# Redesigning a minibinder against a nuclear transport factor 2 family protein

The target is a nuclear transport factor 2 family protein from a Dehalococcoidia bacterium, or possibly one domain of it. The site lies mostly on β-strands, bordered by helices and loops, and mixes hydrophobic patches with histidines and charged side chains.

Target sequence: MSQDEDRIAMLRRLYEAFNRRDIDAVLPMLTEDIDWPNMMERTRAVGHDEVRAYWEYQFTQVSPNVEPVAFEIDEDRVLVAVHQVIRALDGSIRSNTHIAHAYAFDGPLIASMHVYANMDDAWAGED

Starting binder, 70 residues: SFIEEIDKLLEEGDIEEAVEKMKKLPQEEQNDIVDILLKEYQKDGTKEAKKKERNLYKVIKIINKNPEIV

Computed backbone of the complex, before any changes:
């Protein structure tokens, strides 16, 4: 079983856990100094405590569901095409879109994540 | 079918026409079609499927200006 296959399998589990709001299942997949996007405030969350706080806050404001649809490998990065549906807490749809996530790995753990408008931008590293 | 029309346009690299046709649909239907096509192209994995996948990402970029993201 290759490192690439292990990383993709981990990311599938990450999205499943996130979609069920299981923050405790996700944090062990992240490095201690994880650099994660805070898209709601247009800043970065650094480290497990900040990522947890961001996700807890996010779930009080909206109900996201993020489904991975396609994966591409770029050395120690895994690029993911995702279908993101954001619902308001009353269930109405606020956003239904396809975007890309870029995960940089440090060995078996995720060291950073960045969001791009699409897979081509993720490859290029453009925002 | 409509999906077959989009698939053909992606094969031909006709991004602008694909965008025009996709935009006539409700956004939910647009995203369902994208899901179907991306999954099919990823599963196929051929050189032709990868080309269509790249073209689909170009369509998505044009359609999805300024989406709400979390």
């Amino acid at each position: 079983m290759s490192q690439d296959e292990d990383r993709i399998a981990m990311l599938r589990r990450l999205y499943e856990a996130f979609n069920r709001r299981d923050i405790d299942a996700v944090l062990p997949m992240l490095t201690e100094d994880i650099d994660w996007p805070n898209m709601m405030e247009r800043t970065r969350a650094v480290g497990h405590d900040e990522v947890r706080a961001y996700w807890e806050y996010q779930f009080t404001q909206v109900s996201p569901n993020v489904e991975p649809v396609a994966f591409e490998i770029d050395e120690d990065r895994v690029l993911v095409a995702v279908h993101q549906v954001i619902r308001a807490l009353d269930g109405s749809i606020r956003s239904n879109t396809h975007i890309a996530h870029a995960y940089a790995f440090d060995g078996p753990l995720i060291a950073s994540m960045h969001v791009y408008a699409n897979m081509d931008d993720a490859w290029a590293g453009e925002d | 079918s409509f999906i077959e029309e989009i698939d053909k346009l992606l094969e031909e690299g006709d991004i602008e026409e694909a965008v025009e046709k996709m935009k006539k649909l409700p956004q939910e239907e647009q995203n369902d079609i994208v899901d179907i096509l991306l999954k099919e192209y990823q599963k196929d994995g051929t050189k032709e499927a990868k080309k269509k996948e790249r073209n689909l990402y170009k369509v998505i970029k044009i359609i999805n200006k300024n989406p709400e993201i979390v």

The binder meets this surface with its third and fourth helices and its C-terminal tail. Every structure and binding outcome described here is computed, and none is measured. Each round makes one substitution in the parent sequence, meaning the best design so far.

Round 1. Leucine is put in place of Lys39, which rests against target Val69 from the binder's third helix. The likely effect is that binding gets neither stronger nor weaker, so lysine stays. Leucine only grazes target Val69, which suggests that it buries little despite its hydrophobicity.

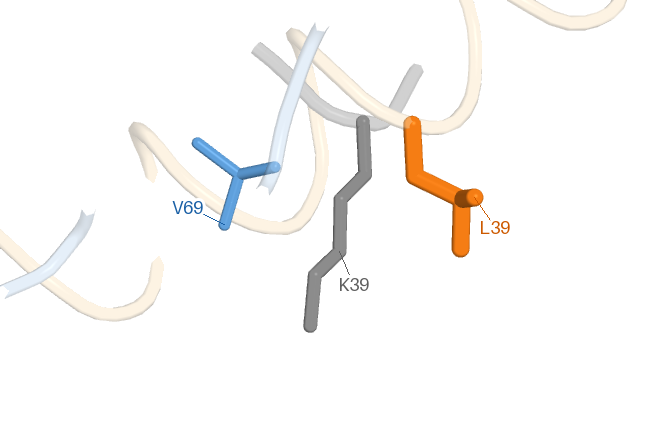
Leucine in place of binder Lys39 near target Val69, with the old side chain gray, the new one orange and target residues blue. Only one of the repeated predictions is pictured each time, with dashes for its possible hydrogen bonds; some don't hold up in repeat predictions, and the text doesn't count them.

Round 2. Serine takes the place of Glu28, a third-helix residue that only brushes target Asn96. This substitution is predicted to be neutral for binding and is not kept. Serine makes the same marginal contact, so neither the length nor the charge of glutamate seems necessary.

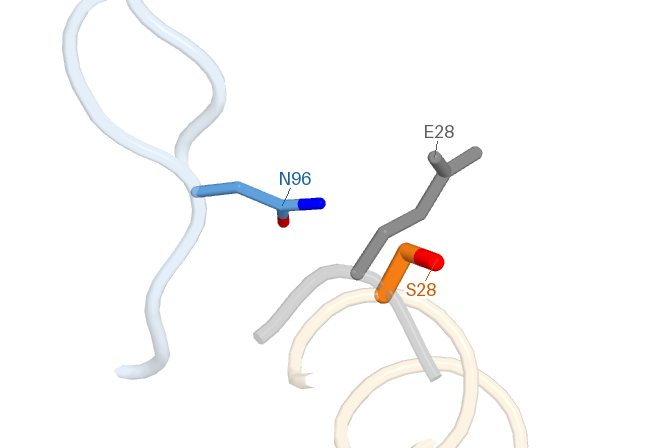
Serine in place of binder Glu28, with target Asn96.

Round 3. Leucine is tried in place of the same Glu28, beside target Asn96. Should this change be made, recognition of the target is expected to deteriorate sharply, and glutamate remains. No reliable complex emerges, so contacts cannot explain the loss. Since serine is tolerated, this peripheral position may need a polar side chain.

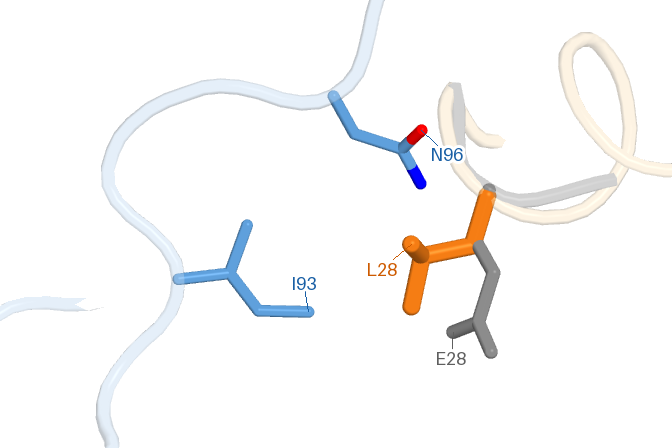
Leucine in place of binder Glu28, overlaid on the parent pose, with target Ile93 and Asn96.

Round 4. Histidine is put in place of Tyr57, which lies against target Met119 from the fourth helix. The binder then shows a large predicted loss in affinity relative to the parent sequence, which is retained. The variant cannot be placed with confidence. A smaller, more polar ring plausibly covers the methionine less well.

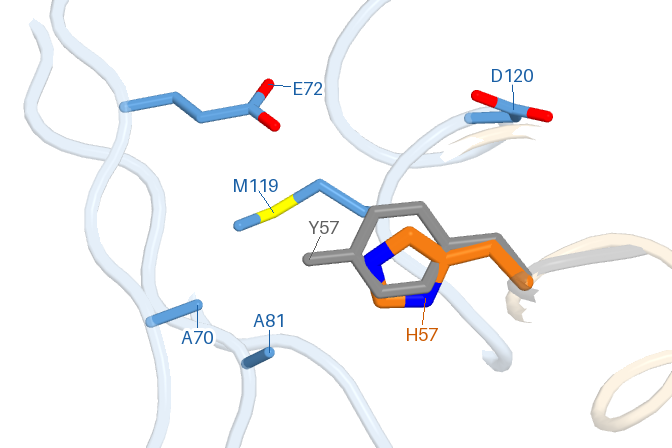
Histidine in place of binder Tyr57, overlaid on the parent pose, with target Ala70, Glu72, Ala81, Met119 and Asp120.

Round 5. Lysine replaces Asn64, a loop residue beyond the fourth helix that hydrogen-bonds to target Thr97 and the backbone of target His98. The predicted effect is that binding gets much weaker, so asparagine stays. No dependable binding mode is found. A short amide can both donate and accept hydrogen bonds, and a long lysine, which only donates, probably cannot reproduce its fit.

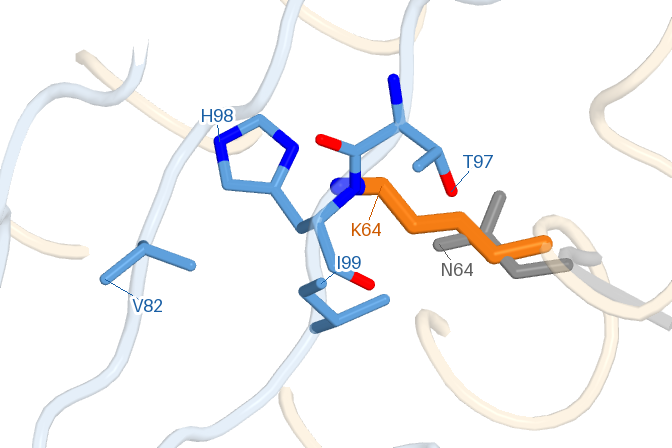
Lysine in place of binder Asn64, overlaid on the parent pose, with target Val82, Thr97, His98 and Ile99.

Round 6. Proline is put in place of Asp35, a third-helix residue that hydrogen-bonds to target His83 and His98 and rests against the former. This is predicted to be highly detrimental to binding and is discarded. The geometry of the complex becomes uncertain. Proline lacks the carboxylate that engages the histidines and, having no backbone NH, may also distort the helix.

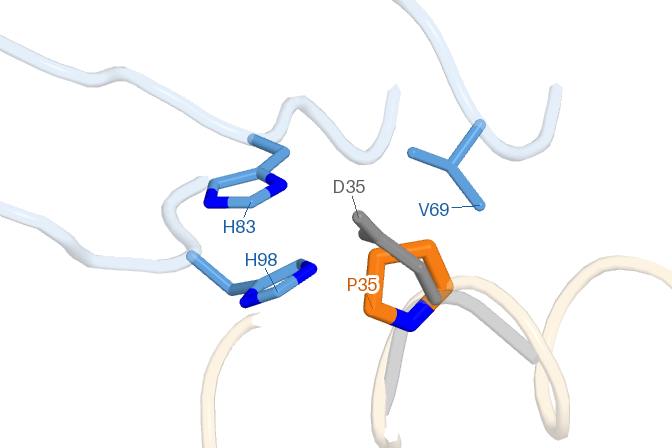
Proline in place of binder Asp35, overlaid on the parent pose, with target Val69, His83 and His98.

Round 7. Glutamate is tried in place of Asp35, facing the same two target histidines. With this change, predicted recognition deteriorates severely, and aspartate remains. Again there is no trustworthy complex. Because the charge is unchanged, the likely difficulty is reach: an extra methylene could carry the carboxylate past its partners.

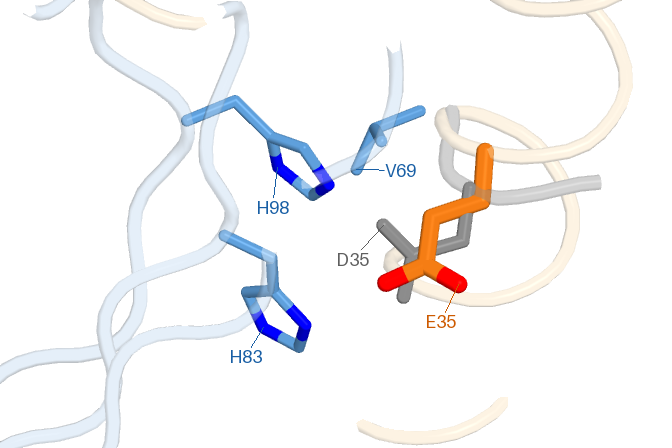
Glutamate in place of binder Asp35, with target Val69, His83 and His98.

Round 8. Leucine takes the place of Asn31 in the third helix. The asparagine nestles among target His83, Asn96 and His98, hydrogen-bonding to the last two and to the backbone of that Asn96. After the substitution, computed affinity falls far below that of the parent sequence, which stands. The variant finds no convincing placement. Leucine is similar in size, so the loss probably reflects the missing hydrogen bonds.

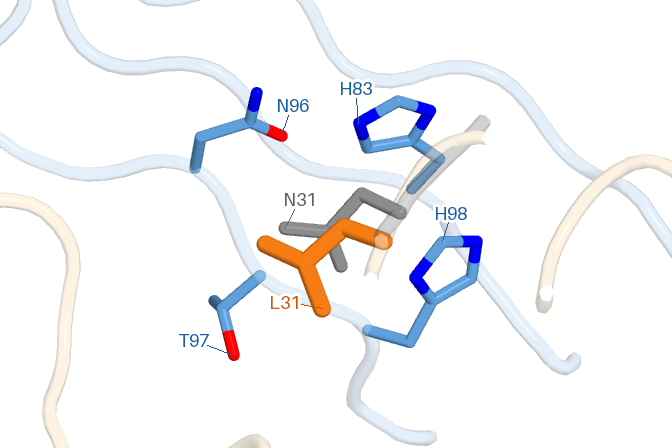
Leucine in place of binder Asn31, overlaid on the parent pose, with target His83, Asn96, Thr97 and His98.

Round 9. Isoleucine is put in place of Val34, a third-helix residue lying against target His98. The likely effect is that modelled binding gets stronger, and Ile34 enters the parent sequence. Isoleucine meets the same histidine, and its extra carbon may fill the space more snugly. Elsewhere, binder Pro67 gains contact with target Ile99 and Ala117, while binder Arg54 loses its salt bridges to target Glu72 and Asp120, so the cause need not be purely local.

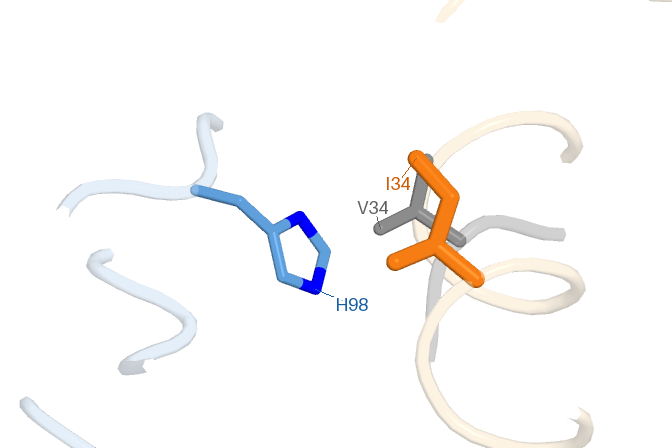
Isoleucine in place of binder Val34, with target His98.

Round 10. Histidine replaces Asp35, which still bonds to target His83 and His98 but now lies near the like charge of target Glu67. The substitution is predicted to be detrimental to binding and is dropped. The new ring touches target Glu67, Val69 and His83 and hydrogen-bonds to the last, but the bond to target His98 is gone. Bridging both histidines appears to matter more than relieving the repulsion.

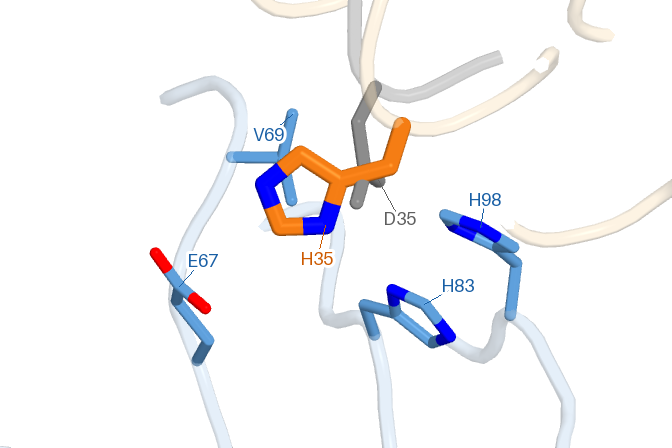
Histidine in place of binder Asp35, with target Glu67, Val69, His83 and His98.

Round 11. Aspartate is put in place of Glu28, which scarcely reaches target Asn96. Recognition is expected to continue essentially unaltered, so the parent sequence stands. Aspartate is just as loosely engaged. Together with the serine and leucine results, this suggests that polarity counts here more than exact shape.

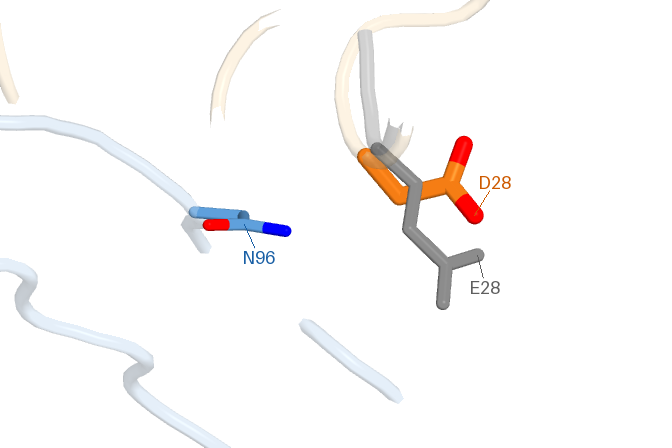
Aspartate in place of binder Glu28, with target Asn96.

Round 12. Tyrosine takes the place of Glu68 in the tail. The glutamate forms a salt bridge with target Arg94, touches target Ser95 and hydrogen-bonds through its own backbone to target Gln84. Afterward the binder shows a steep loss in predicted affinity, and glutamate is retained. No reliable arrangement is obtained. Loss of the charge pair, the bulk of the ring, or both may be responsible.

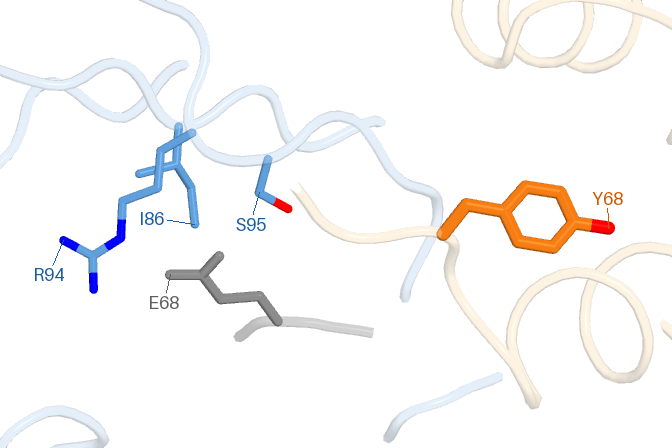
Tyrosine in place of binder Glu68, overlaid on the parent pose, with target Ile86, Arg94 and Ser95.

Round 13. Leucine is put in place of Ile69, a tail residue seated on target Met39, Ile99 and Val115. The predicted effect is that binding gets stronger, and Leu69 joins Ile34 in the parent sequence. Leucine keeps the same partners, and binder Val70 gains contact with target Gln58. Moving the branch point away from the backbone may let the tail settle better on this hydrophobic patch.

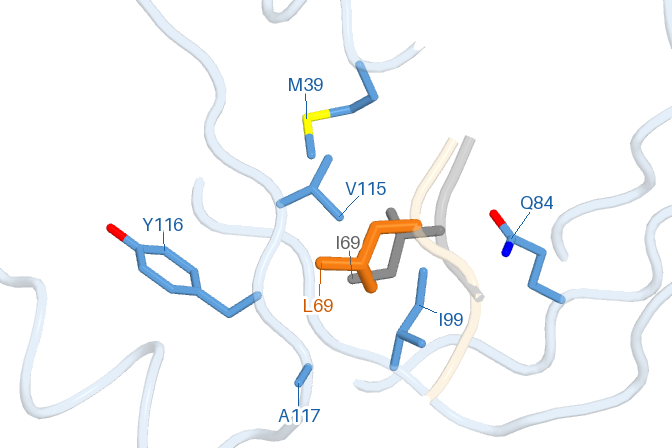
Leucine in place of binder Ile69, with target Met39, Gln84, Ile99, Val115, Tyr116 and Ala117.

Round 14. Tyrosine replaces Leu38, which presses on target Val69 from the third helix. This is predicted to be strongly detrimental to binding, so leucine stays. The complex cannot be modelled confidently. A long, rigid ring may not fit between the helix and the target's strands.

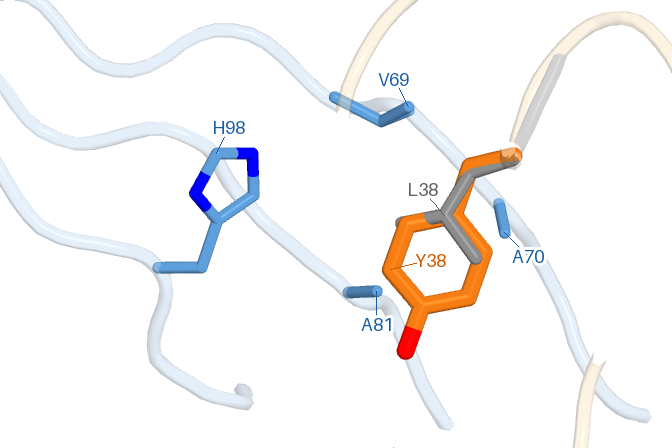
Tyrosine in place of binder Leu38, overlaid on the parent pose, with target Val69, Ala70, Ala81 and His98.

Round 15. Arginine is put in place of Ile60, a fourth-helix residue now in only faint contact with target His98. Should this be done, recognition is expected to deteriorate greatly, and isoleucine is kept. No credible placement results, and so faint a contact hardly explains the loss. Arginine may force a bulky charge into largely nonpolar surroundings or disturb the binder's own packing.

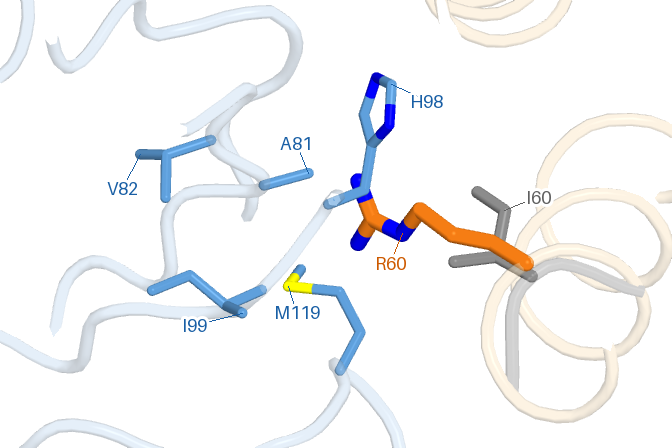
Arginine in place of binder Ile60, overlaid on the parent pose, with target Ala81, Val82, His98, Ile99 and Met119.

Round 16. Glutamine takes the place of Glu53, a fourth-helix residue close to the similarly charged target Glu72. The binder then shows a predicted gain in affinity, and Gln53 is carried forward. Glutamine hydrogen-bonds to target Glu72, as binder Tyr57 now does too, and binder Arg54 comes to rest on target Trp123. The amide probably helps by turning a repulsion into a hydrogen bond with almost no change in shape.

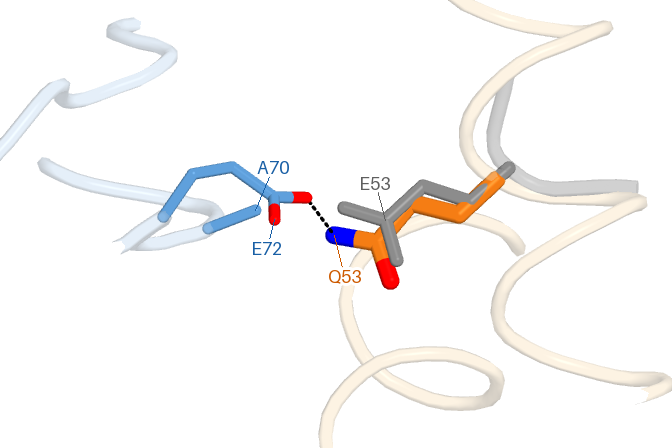
Glutamine in place of binder Glu53, with target Ala70 and Glu72.

Round 17. Arginine is put in place of Gln42, a third-helix residue that touches target Ala70 and hydrogen-bonds to the backbone of target Phe71. The expected effect is that binding gets far weaker, so glutamine remains. Arginine bonds instead to the backbone of target Val69 and approaches target Arg12. Repulsion between the arginines and loss of the original contacts may both contribute.

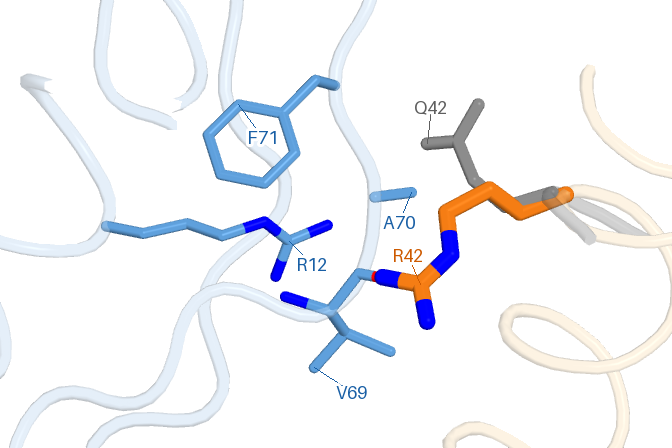
Arginine in place of binder Gln42, with target Arg12, Val69, Ala70 and Phe71.

Round 18. Aspartate replaces Glu68, which at this stage pairs with target Arg94, touches target Ile86 and bonds through its backbone to target Gln84. The substitution is predicted to be neutral for binding and is not adopted. Aspartate preserves the salt bridge and backbone bond while shifting its packing to target Ser95. Set beside the tyrosine result, this suggests that charge matters here more than exact length.

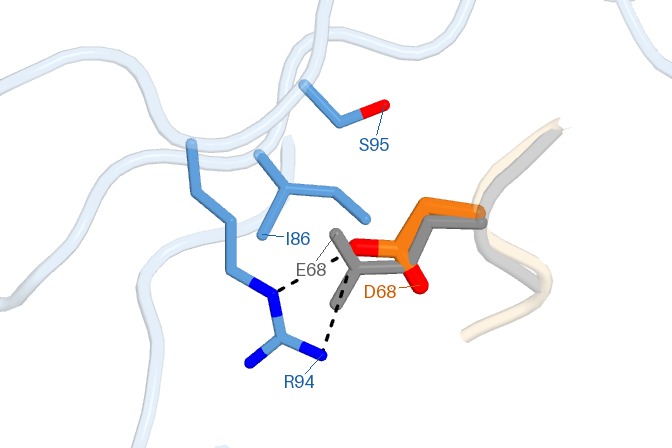
Aspartate in place of binder Glu68, with target Ile86, Arg94 and Ser95.

Round 19. Isoleucine is put in place of Tyr57, which now hydrogen-bonds to target Glu72 and lies against it and target Met119 and Trp123. With this change, recognition is predicted to deteriorate, and tyrosine stays. Isoleucine reaches only target Met119, and binder Gln53 also loses its bond to target Glu72. Given the histidine result, the position seems to favor a large ring tipped with a hydroxyl.

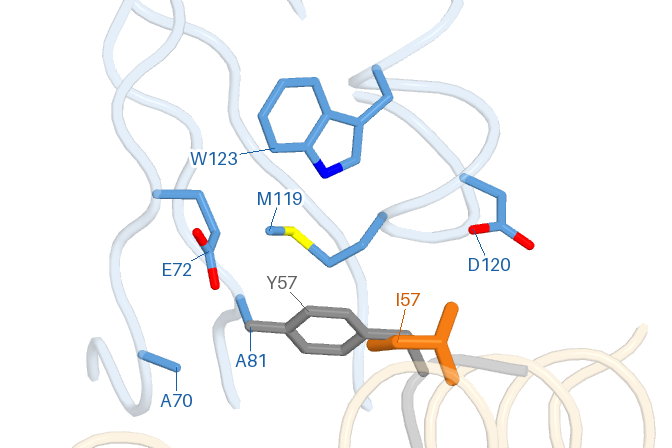
Isoleucine in place of binder Tyr57, with target Ala70, Glu72, Ala81, Met119, Asp120 and Trp123.

The best design has isoleucine in place of Val34, glutamine in place of Glu53 and leucine in place of Ile69. It is predicted to bind far better than the starting design, and its interface is modelled with confidence.

Final sequence: SFIEEIDKLLEEGDIEEAVEKMKKLPQEEQNDIIDILLKEYQKDGTKEAKKKQRNLYKVIKIINKNPELV

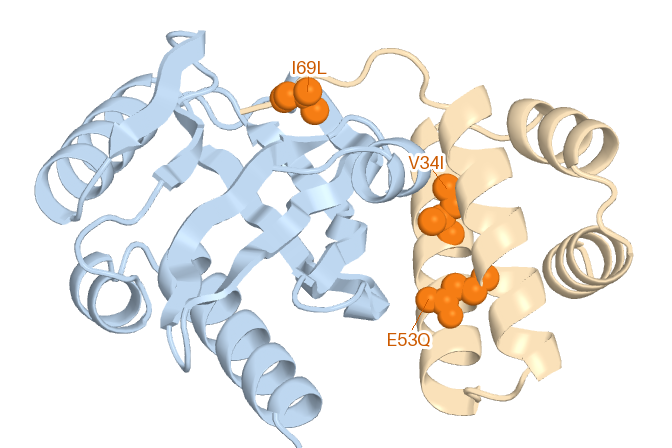
The whole final complex, with the target pale blue, the binder pale orange and the side chains that differ from the start as orange spheres.

The predictions favor a binder that meets the target's polar strand residues with short, closely fitted side chains. Binder Asn31 engages target Asn96 and His98, binder Asp35 bridges target His83 and His98, and binder Asn64 bonds to target Thr97 and the adjoining backbone. Around target Phe71 and Glu72, the preference is for neutral hydrogen-bonding groups: binder Gln42, Gln53 and Tyr57, whose ring also covers target Met119 and Trp123. Either acidic residue serves at binder position 68, opposite target Arg94.

For hydrophobic contacts, the predictions favor medium-sized aliphatic side chains: binder Ile34 on target His98, binder Leu38 on target Val69, and binder Leu69 on target Met39, Ile99 and Val115. Binder position 39 accepts lysine or leucine, and position 28 accepts each polar residue tried. The substitutions to avoid in the binder are leucine at 28 or 31, tyrosine at 38 or 68, long positive side chains at 42, 60 or 64, smaller residues at 57, and replacements for Asp35, even one as conservative as glutamate.